User: The target is the ribonuclease P protein component from unclassified Ignavibacteria.

Target sequence: MAELGKKRQKRTSREVRGPERVRHTLGRADILRGRNNFQLVFKQGRKFEGTYLRCLFLADERLKFRWGARKAVGFTAPGALKRAVDRNRLKRLAREAYRLNKEIILPSMQSSPRPLALIFVYSNKVAHSPRFPTFSEIEQDMKRILQSVAQARLEGDK

Starting binder: MSNNKVKLYLDIDGILIQFEEPLSKEDVKKMVKEIIEIMKEEGYRMKVEKFKEDGKRVIEIKFIPPGEKKPDDEDLPTIRIEIPLSQ

Here is the predicted structure of the unmutated complex.
Amino acid sequence: MAELGKKRQKRTSREVRGPERVRHTLGRADILRGRNNFQLVFKQGRKFEGTYLRCLFLADERLKFRWGARKAVGFTAPGALKRAVDRNRLKRLAREAYRLNKEIILPSMQSSPRPLALIFVYSNKVAHSPRFPTFSEIEQDMKRILQSVAQARLEGDK
Amino acid sequence: MSNNKVKLYLDIDGILIQFEEPLSKEDVKKMVKEIIEIMKEEGYRMKVEKFKEDGKRVIEIKFIPPGEKKPDDEDLPTIRIEIPLSQ
């Protein structure tokens, strides 16, 4: 006897893979933040490496900050960290380390005739460590990075 | 004292951003207004908290995604504004 009533053999494929529709509002927020600016910094920015952090630096007329700003600093968290509270803690640590040590680079930033951006990125190794770096460890990394950036600016754009 | 700078922090899409030059209150107001209008058009609700911290007035605006019933405040897009108390 054929299963003549197999009206359920057509499987439900209602689970459409359309995560892009769910991200519409994030896309507009990316536009507000000047997504092209971040792409430009990641692609053409000069890299300065530390133990826990990397800095991407770009001074370029193509940077367009939508609200009249000319100098921006960004802080990211490791992509592998799953908990938002951990990501936010690491971003705050880097921000505080920068705030306390930004005098190292302020003359170079203030003298720049062009818009500029720095983005501080954590190594994903931080996400796989048994413990987060301490503030002192992050601050030492920040100091070394900022000194390297300042030195590179004194030597010109080579 | 003499410099009443308003500081603006944006934590949207996983990047915490600050601007280094002093921003006027009017410029910050325009930036925040524009962000709020876009988020509202996309169906976000907002949760506004005002408090004092370290000698500053702080305003935080957190955006709750459409249909989210149990938001995690640590995982929400956020605008943070810090205003010196002398203002």

All structures and changes in binding here come from prediction, not measurement.

Might the K30E/E74D variant be expected to bind the target more poorly?

Expert: No; binding should be similar. In a binder loop, the shorter D74 keeps the backbone hydrogen bond to target N88 but loses E74's other hydrogen bond to it and its contact with target A84. Binder position 30, in the first helix, makes no lasting contact either way. The starting design stays.

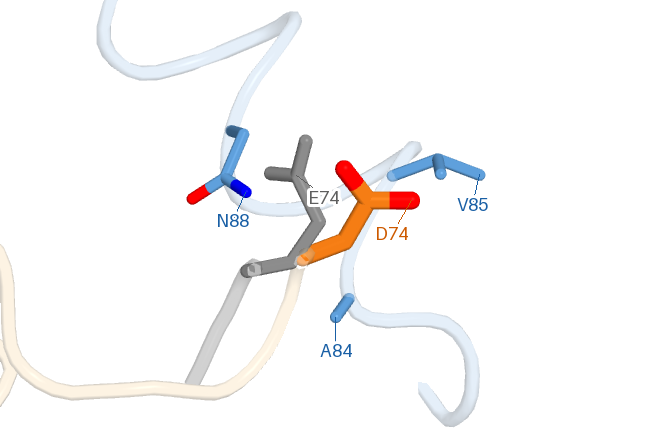
E74D, with the old side chain gray, the new one orange, and target A84, V85 and N88 blue. Dashes in these pictures mark polar contacts in a single prediction; a bond that most other predictions lack is treated as absent in the text.

User: Is I15V/K29E predicted to render the binder less effective at binding the target?

Expert: No; about equally effective, so neither mutation is kept. On the binder's second strand, V15 touches target T76 as I15 does, and also meets F38 and G74, suggesting that either branched hydrophobic residue fits. Binder position 29 stays out of the interface.

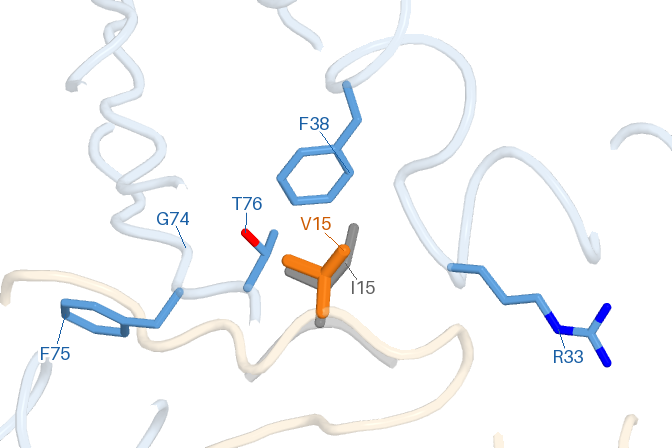
I15V beside target F38, G74 and T76.

User: What's Y9D/E74D likely to do to binding?

Expert: Likely diminish it. On the binder's first strand, Y9 lies against target R95, whereas D9 forms a salt bridge with it. Binder D74 retains only its backbone bond to target N88. Since E74D is tolerated alongside K30E, suspicion falls on Y9D: a charge pair may not replace the lost packing.

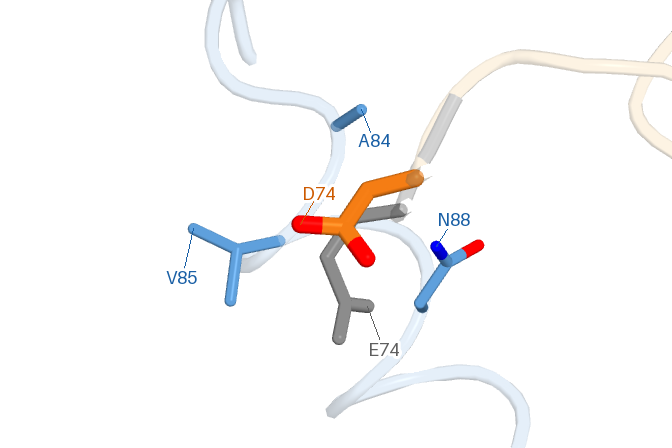
E74D near target A84, V85 and N88.

User: Might Y9I/I38E be expected to bind more poorly?

Expert: No; it should bind better, and it becomes the best design so far. Binder I9 preserves the packing against target R95, and isoleucine suits a strand. In the first helix, position 38 trades target R28 and L32 for I31 and a salt bridge with R66. The binder shifts, its Q18 and E82 gaining polar contacts with target R95 while salt bridges to R28 and R33 disappear. Either mutation could be responsible.

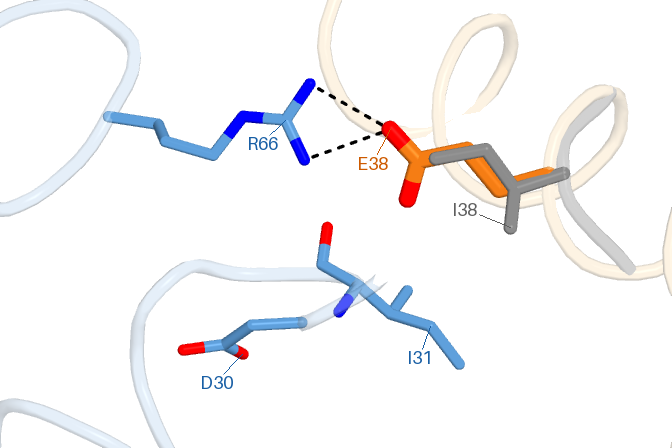
I38E with target D30, I31 and R66, the old binder overlaid on the new pose.

User: Is G14L/V48Q predicted to make that design less effective at binding?

Expert: Yes, less effective. Binder loop residue G14 only grazes the target; L14 touches target G79 and forms a backbone bond with A77. However, the binder moves and its D13 loses a salt bridge to target R35. The loop may need glycine's flexibility, or V48Q, outside the interface, may unsettle the fold.

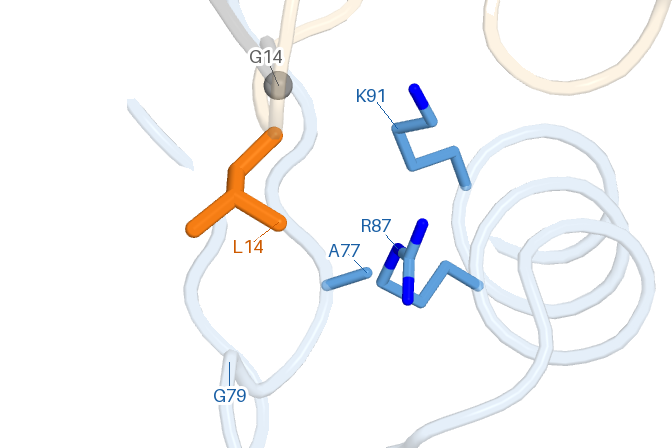
G14L near target A77, G79, R87 and K91.

User: What's I35L/E41W likely to do to binding?

Expert: Likely diminish it greatly. In the binder's first helix, I35 rests against target I31 and W67, while E41 has no stable contact. The variant cannot be placed reliably on the target, so no new contacts explain the loss.

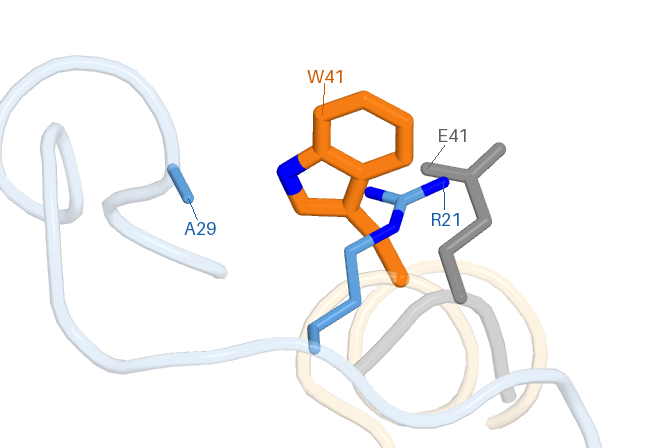
E41W near target R21 and A29, with the variant overlaid on the earlier pose.

User: Might D13E/D75F be expected to bind more poorly?

Expert: Yes, much poorer binding is expected. Both mutations sit in binder loops. E13 keeps the salt bridge to target R35, but F75 gives up the one to R87, lying against A84 and V85. The binder shifts, and its helix loses some contacts with target R66 and W67. Removing an acid from this basic surface may contribute.

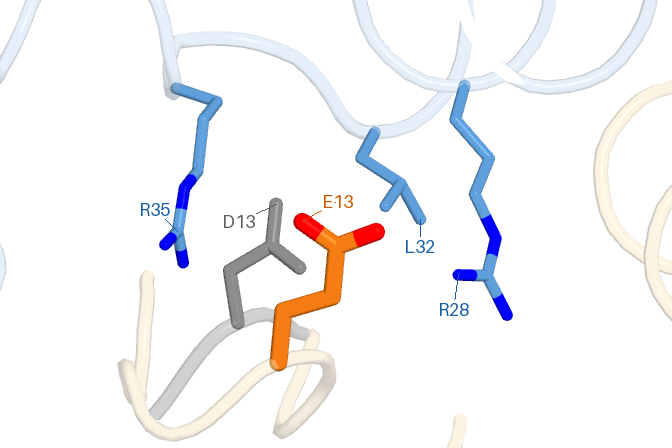
D13E beside target R28, L32 and R35.

User: Does L16K/D54L make the binder less effective in the predictions?

Expert: No; about equally effective, and it is not carried forward. Binder K16 keeps L16's backbone pairing with target F75 and its contact with K91, but stops packing against F75 and R95. The backbone may matter more than the side chain at this strand position. Binder loop position 54 is outside the interface.

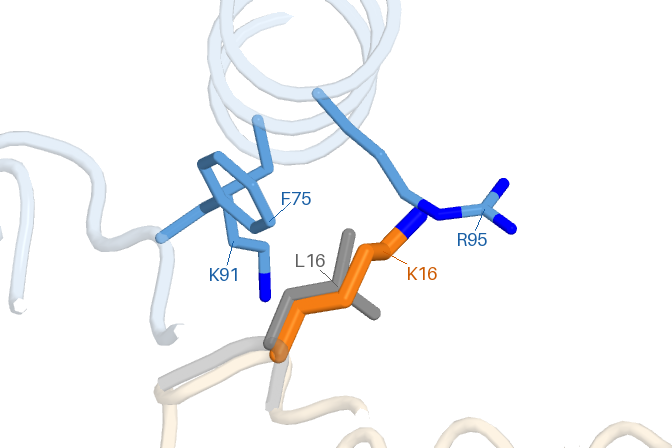
L16K with target F75, K91 and R95.

User: What's E20D/M46K likely to do to binding?

Expert: Likely diminish it sharply. Just past the binder's second strand, E20 reaches target M109 and forms a salt bridge with K102. D20 loses both, though it keeps the backbone bond to target K71 and hydrogen-bonds to Y98. Reach probably matters here, but M46K, which makes no steady target contact, could also harm the fold.

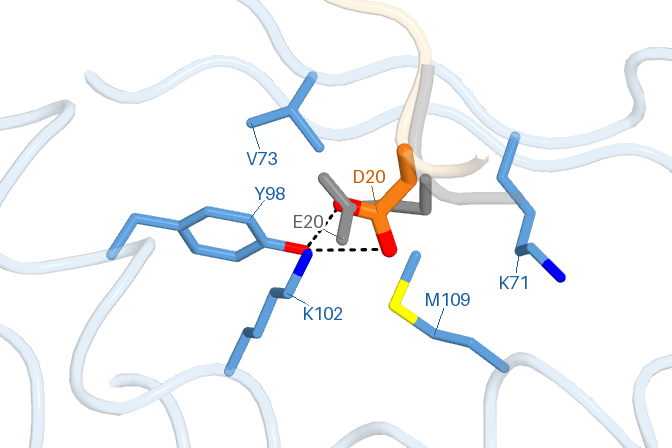
E20D among target K71, V73, Y98, K102 and M109.

User: Might L10G/I15W be expected to bind more poorly?

Expert: Yes, far poorer binding is expected. Binder I15 sits against target F38 and T76; W15 leaves F38 and reaches residues including L90 and Y122, with the binder docked differently. G10 loses L10's faint contact with target L32. Tryptophan may be too large for the original site, and glycine may weaken the binder's first strand.

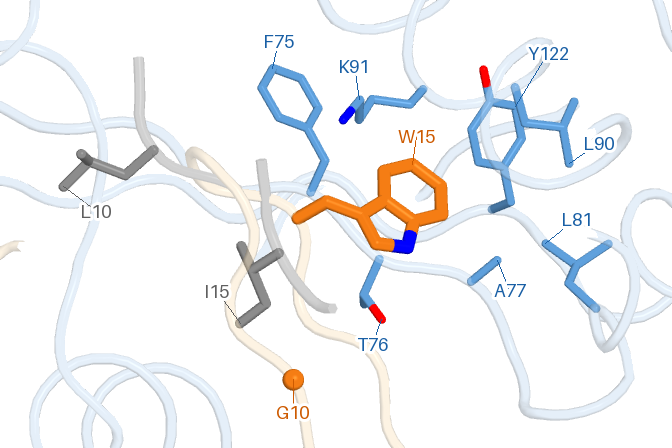
I15W and L10G with target F75, T76, A77, L90, K91 and Y122.

User: Is M31F/E41W predicted to render the binder less effective?

Expert: Yes, far less effective. Binder helix residue M31 normally leans on target W67, and no dependable arrangement emerges for the variant. Both variants containing E41W behave this way, which casts suspicion on it without clearing either partner mutation.

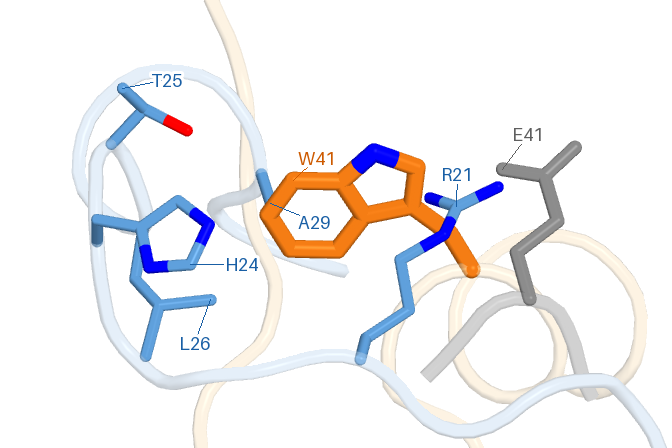
E41W near target R21, H24, T25, L26 and A29, with the variant overlaid on the earlier pose.

User: What's L10M/D72Y likely to do to binding?

Expert: Likely diminish it severely. Binder strand residue L10 only brushes target L32, as binder loop residue D72 does target A84. The variant's placement is uncertain, and these faint contacts don't explain the result.

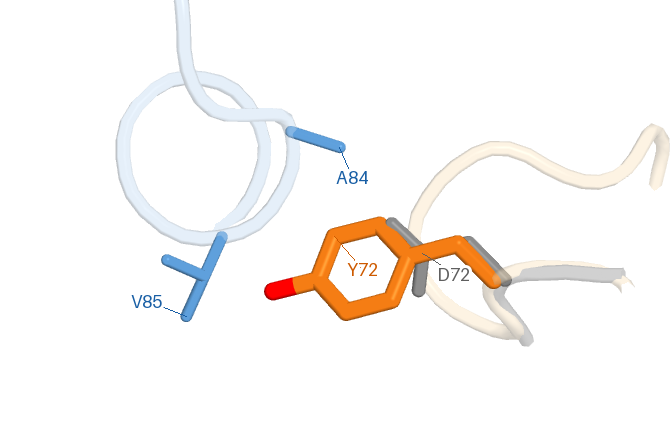
D72Y near target A84 and V85, with the variant overlaid on the earlier pose.

User: Might K7W/M46K be expected to bind more poorly?

Expert: Yes, poorer binding is expected. On the binder's first strand, W7 removes a positive charge near target K102 but hardly touches that residue. The binder shifts, and its E21 loses hydrogen bonds to the backbone of target R70 and K71. M46K again makes no lasting contact, yet may share the blame.

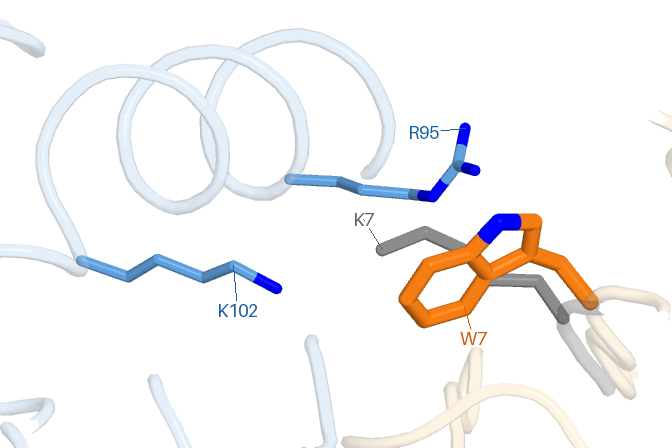
K7W beside target R95 and K102.

User: Does Q18Y/R45Y lower the binder's predicted effectiveness?

Expert: Yes, greatly. Binder Y18 keeps the strand pairing with target V73 but replaces Q18's hydrogen bond to R95 with packing and leaves F75. Nearby, binder I15 and E21 also lose contacts. The ring may fit poorly, though an indirect effect of R45Y, outside the interface, remains possible.

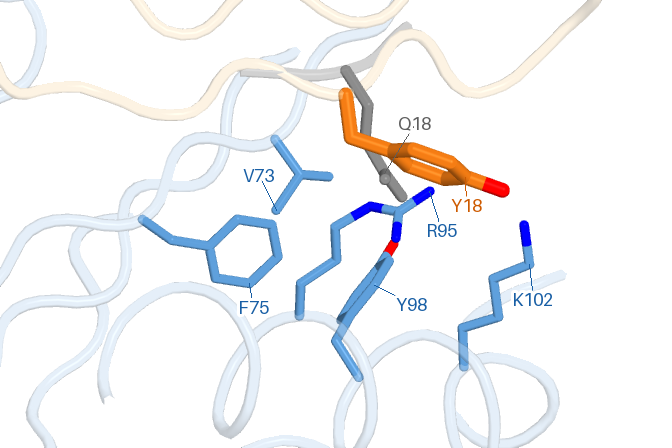
Q18Y with target V73, F75, R95 and Y98.

User: What's D11E/Q18M likely to do to binding?

Expert: Likely diminish it. On the binder's first strand, E11 loses D11's salt bridge with target K91. Binder M18 nestles among target V73, F75, R95 and Y98, but lacks the hydrogen bond to R95. Extra packing apparently fails to offset these polar losses.

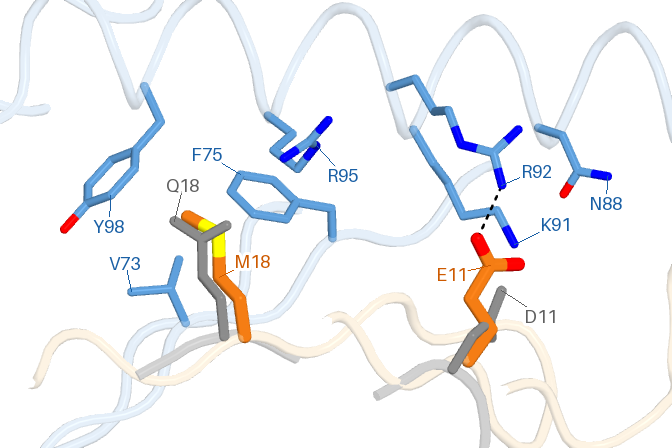
Q18M and D11E with target V73, F75, K91, R95 and Y98.

User: Might D27N/E42K be expected to bind more poorly?

Expert: No; it should bind better, and both mutations join the best design so far. In the binder's first helix, D27 has no steady partner, whereas N27 rests on target W67 and hydrogen-bonds to its backbone. K42 loses E42's slight contact with target A29. As the binder shifts, its L23 meets target A69, while its I35 leaves W67 and its E38 loses the bridge to R66. Asparagine's ability to donate a hydrogen bond is a plausible cause, but E42K may contribute.

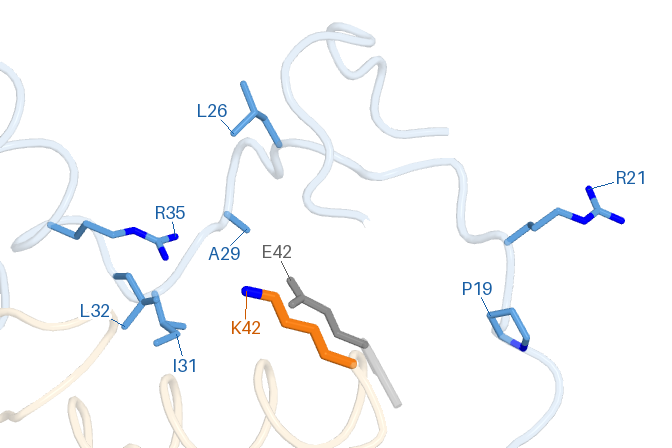
E42K near target R21, L26, A29, L32 and R35.

User: Is K30S/G67M predicted to make that design less effective?

Expert: Yes, less effective. Binder K30 now lies against target W67, which the short S30 scarcely reaches. Lysine's long hydrocarbon stem probably suits the ring. Binder loop position 67 has no stable contact either way, though losing glycine could strain the loop.

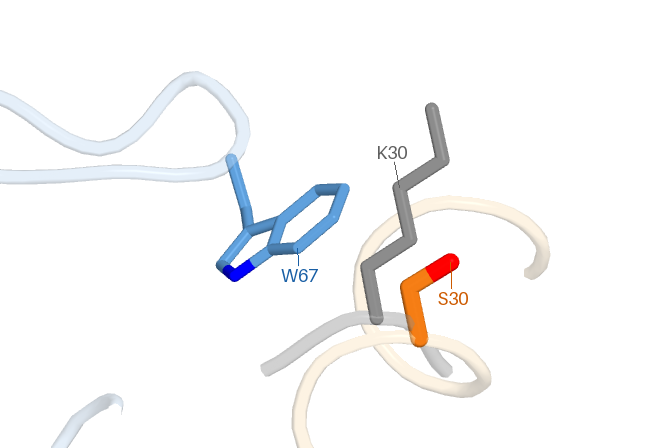
K30S beside target W67.

User: What's I17R/L23M likely to do to binding?

Expert: Likely diminish it greatly. Binder strand residue I17 normally contacts target F38, and binder loop residue L23 contacts target A69. The variant has no trustworthy docked structure, so the cost of placing a charge against F38 is only a possible explanation.

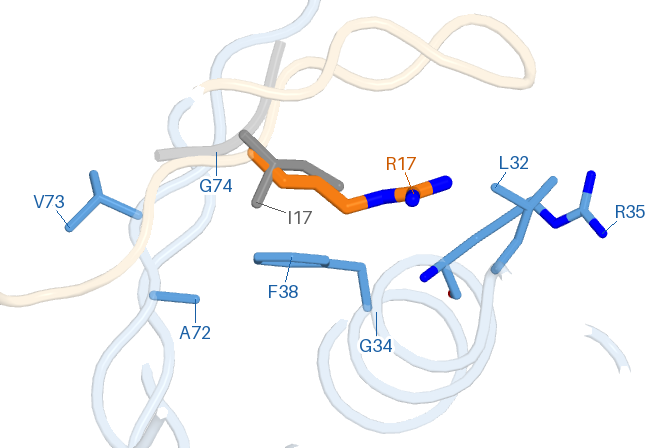
I17R near target L32, R35, F38 and A72, with the variant overlaid on the earlier pose.

User: Which design is best overall?

Expert: Y9I/D27N/I38E/E42K, which is predicted to bind far better than the start, with a confidently modelled interface.

Its sequence: MSNNKVKLILDIDGILIQFEEPLSKENVKKMVKEIIEEMKEKGYRMKVEKFKEDGKRVIEIKFIPPGEKKPDDEDLPTIRIEIPLSQ

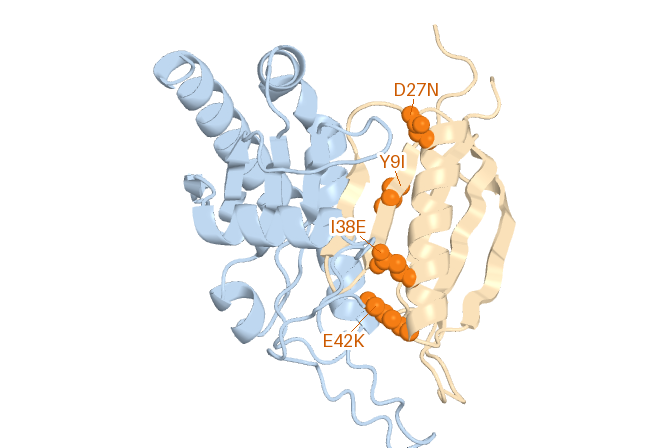
The final complex, with the target pale blue, the binder pale orange and the mutated side chains as orange spheres.

User: What does this target want from a binder?

Expert: The predictions favor a strand whose backbone at binder positions 16, 18 and 20 pairs with target F75, V73 and K71, with modest hydrophobic residues at 15 and 17 against target F38. They favor well-placed acids around it: binder D11, E20, D75 and E82 meet target K91, K102, R87 and R95, respectively. Target R95 also takes packing from binder I9 and a hydrogen bond from binder Q18. On the binder's helix, an amide at 27 and long side chains at 30, 31 and 34 surround target W67.

Because mutations come in pairs, the warnings are tentative. The predictions favor avoiding bulky rings at binder positions 15, 18 and 41, charge at 17, altered acid length at 11 or 20, lysine at 46, and loss of G14 or D75.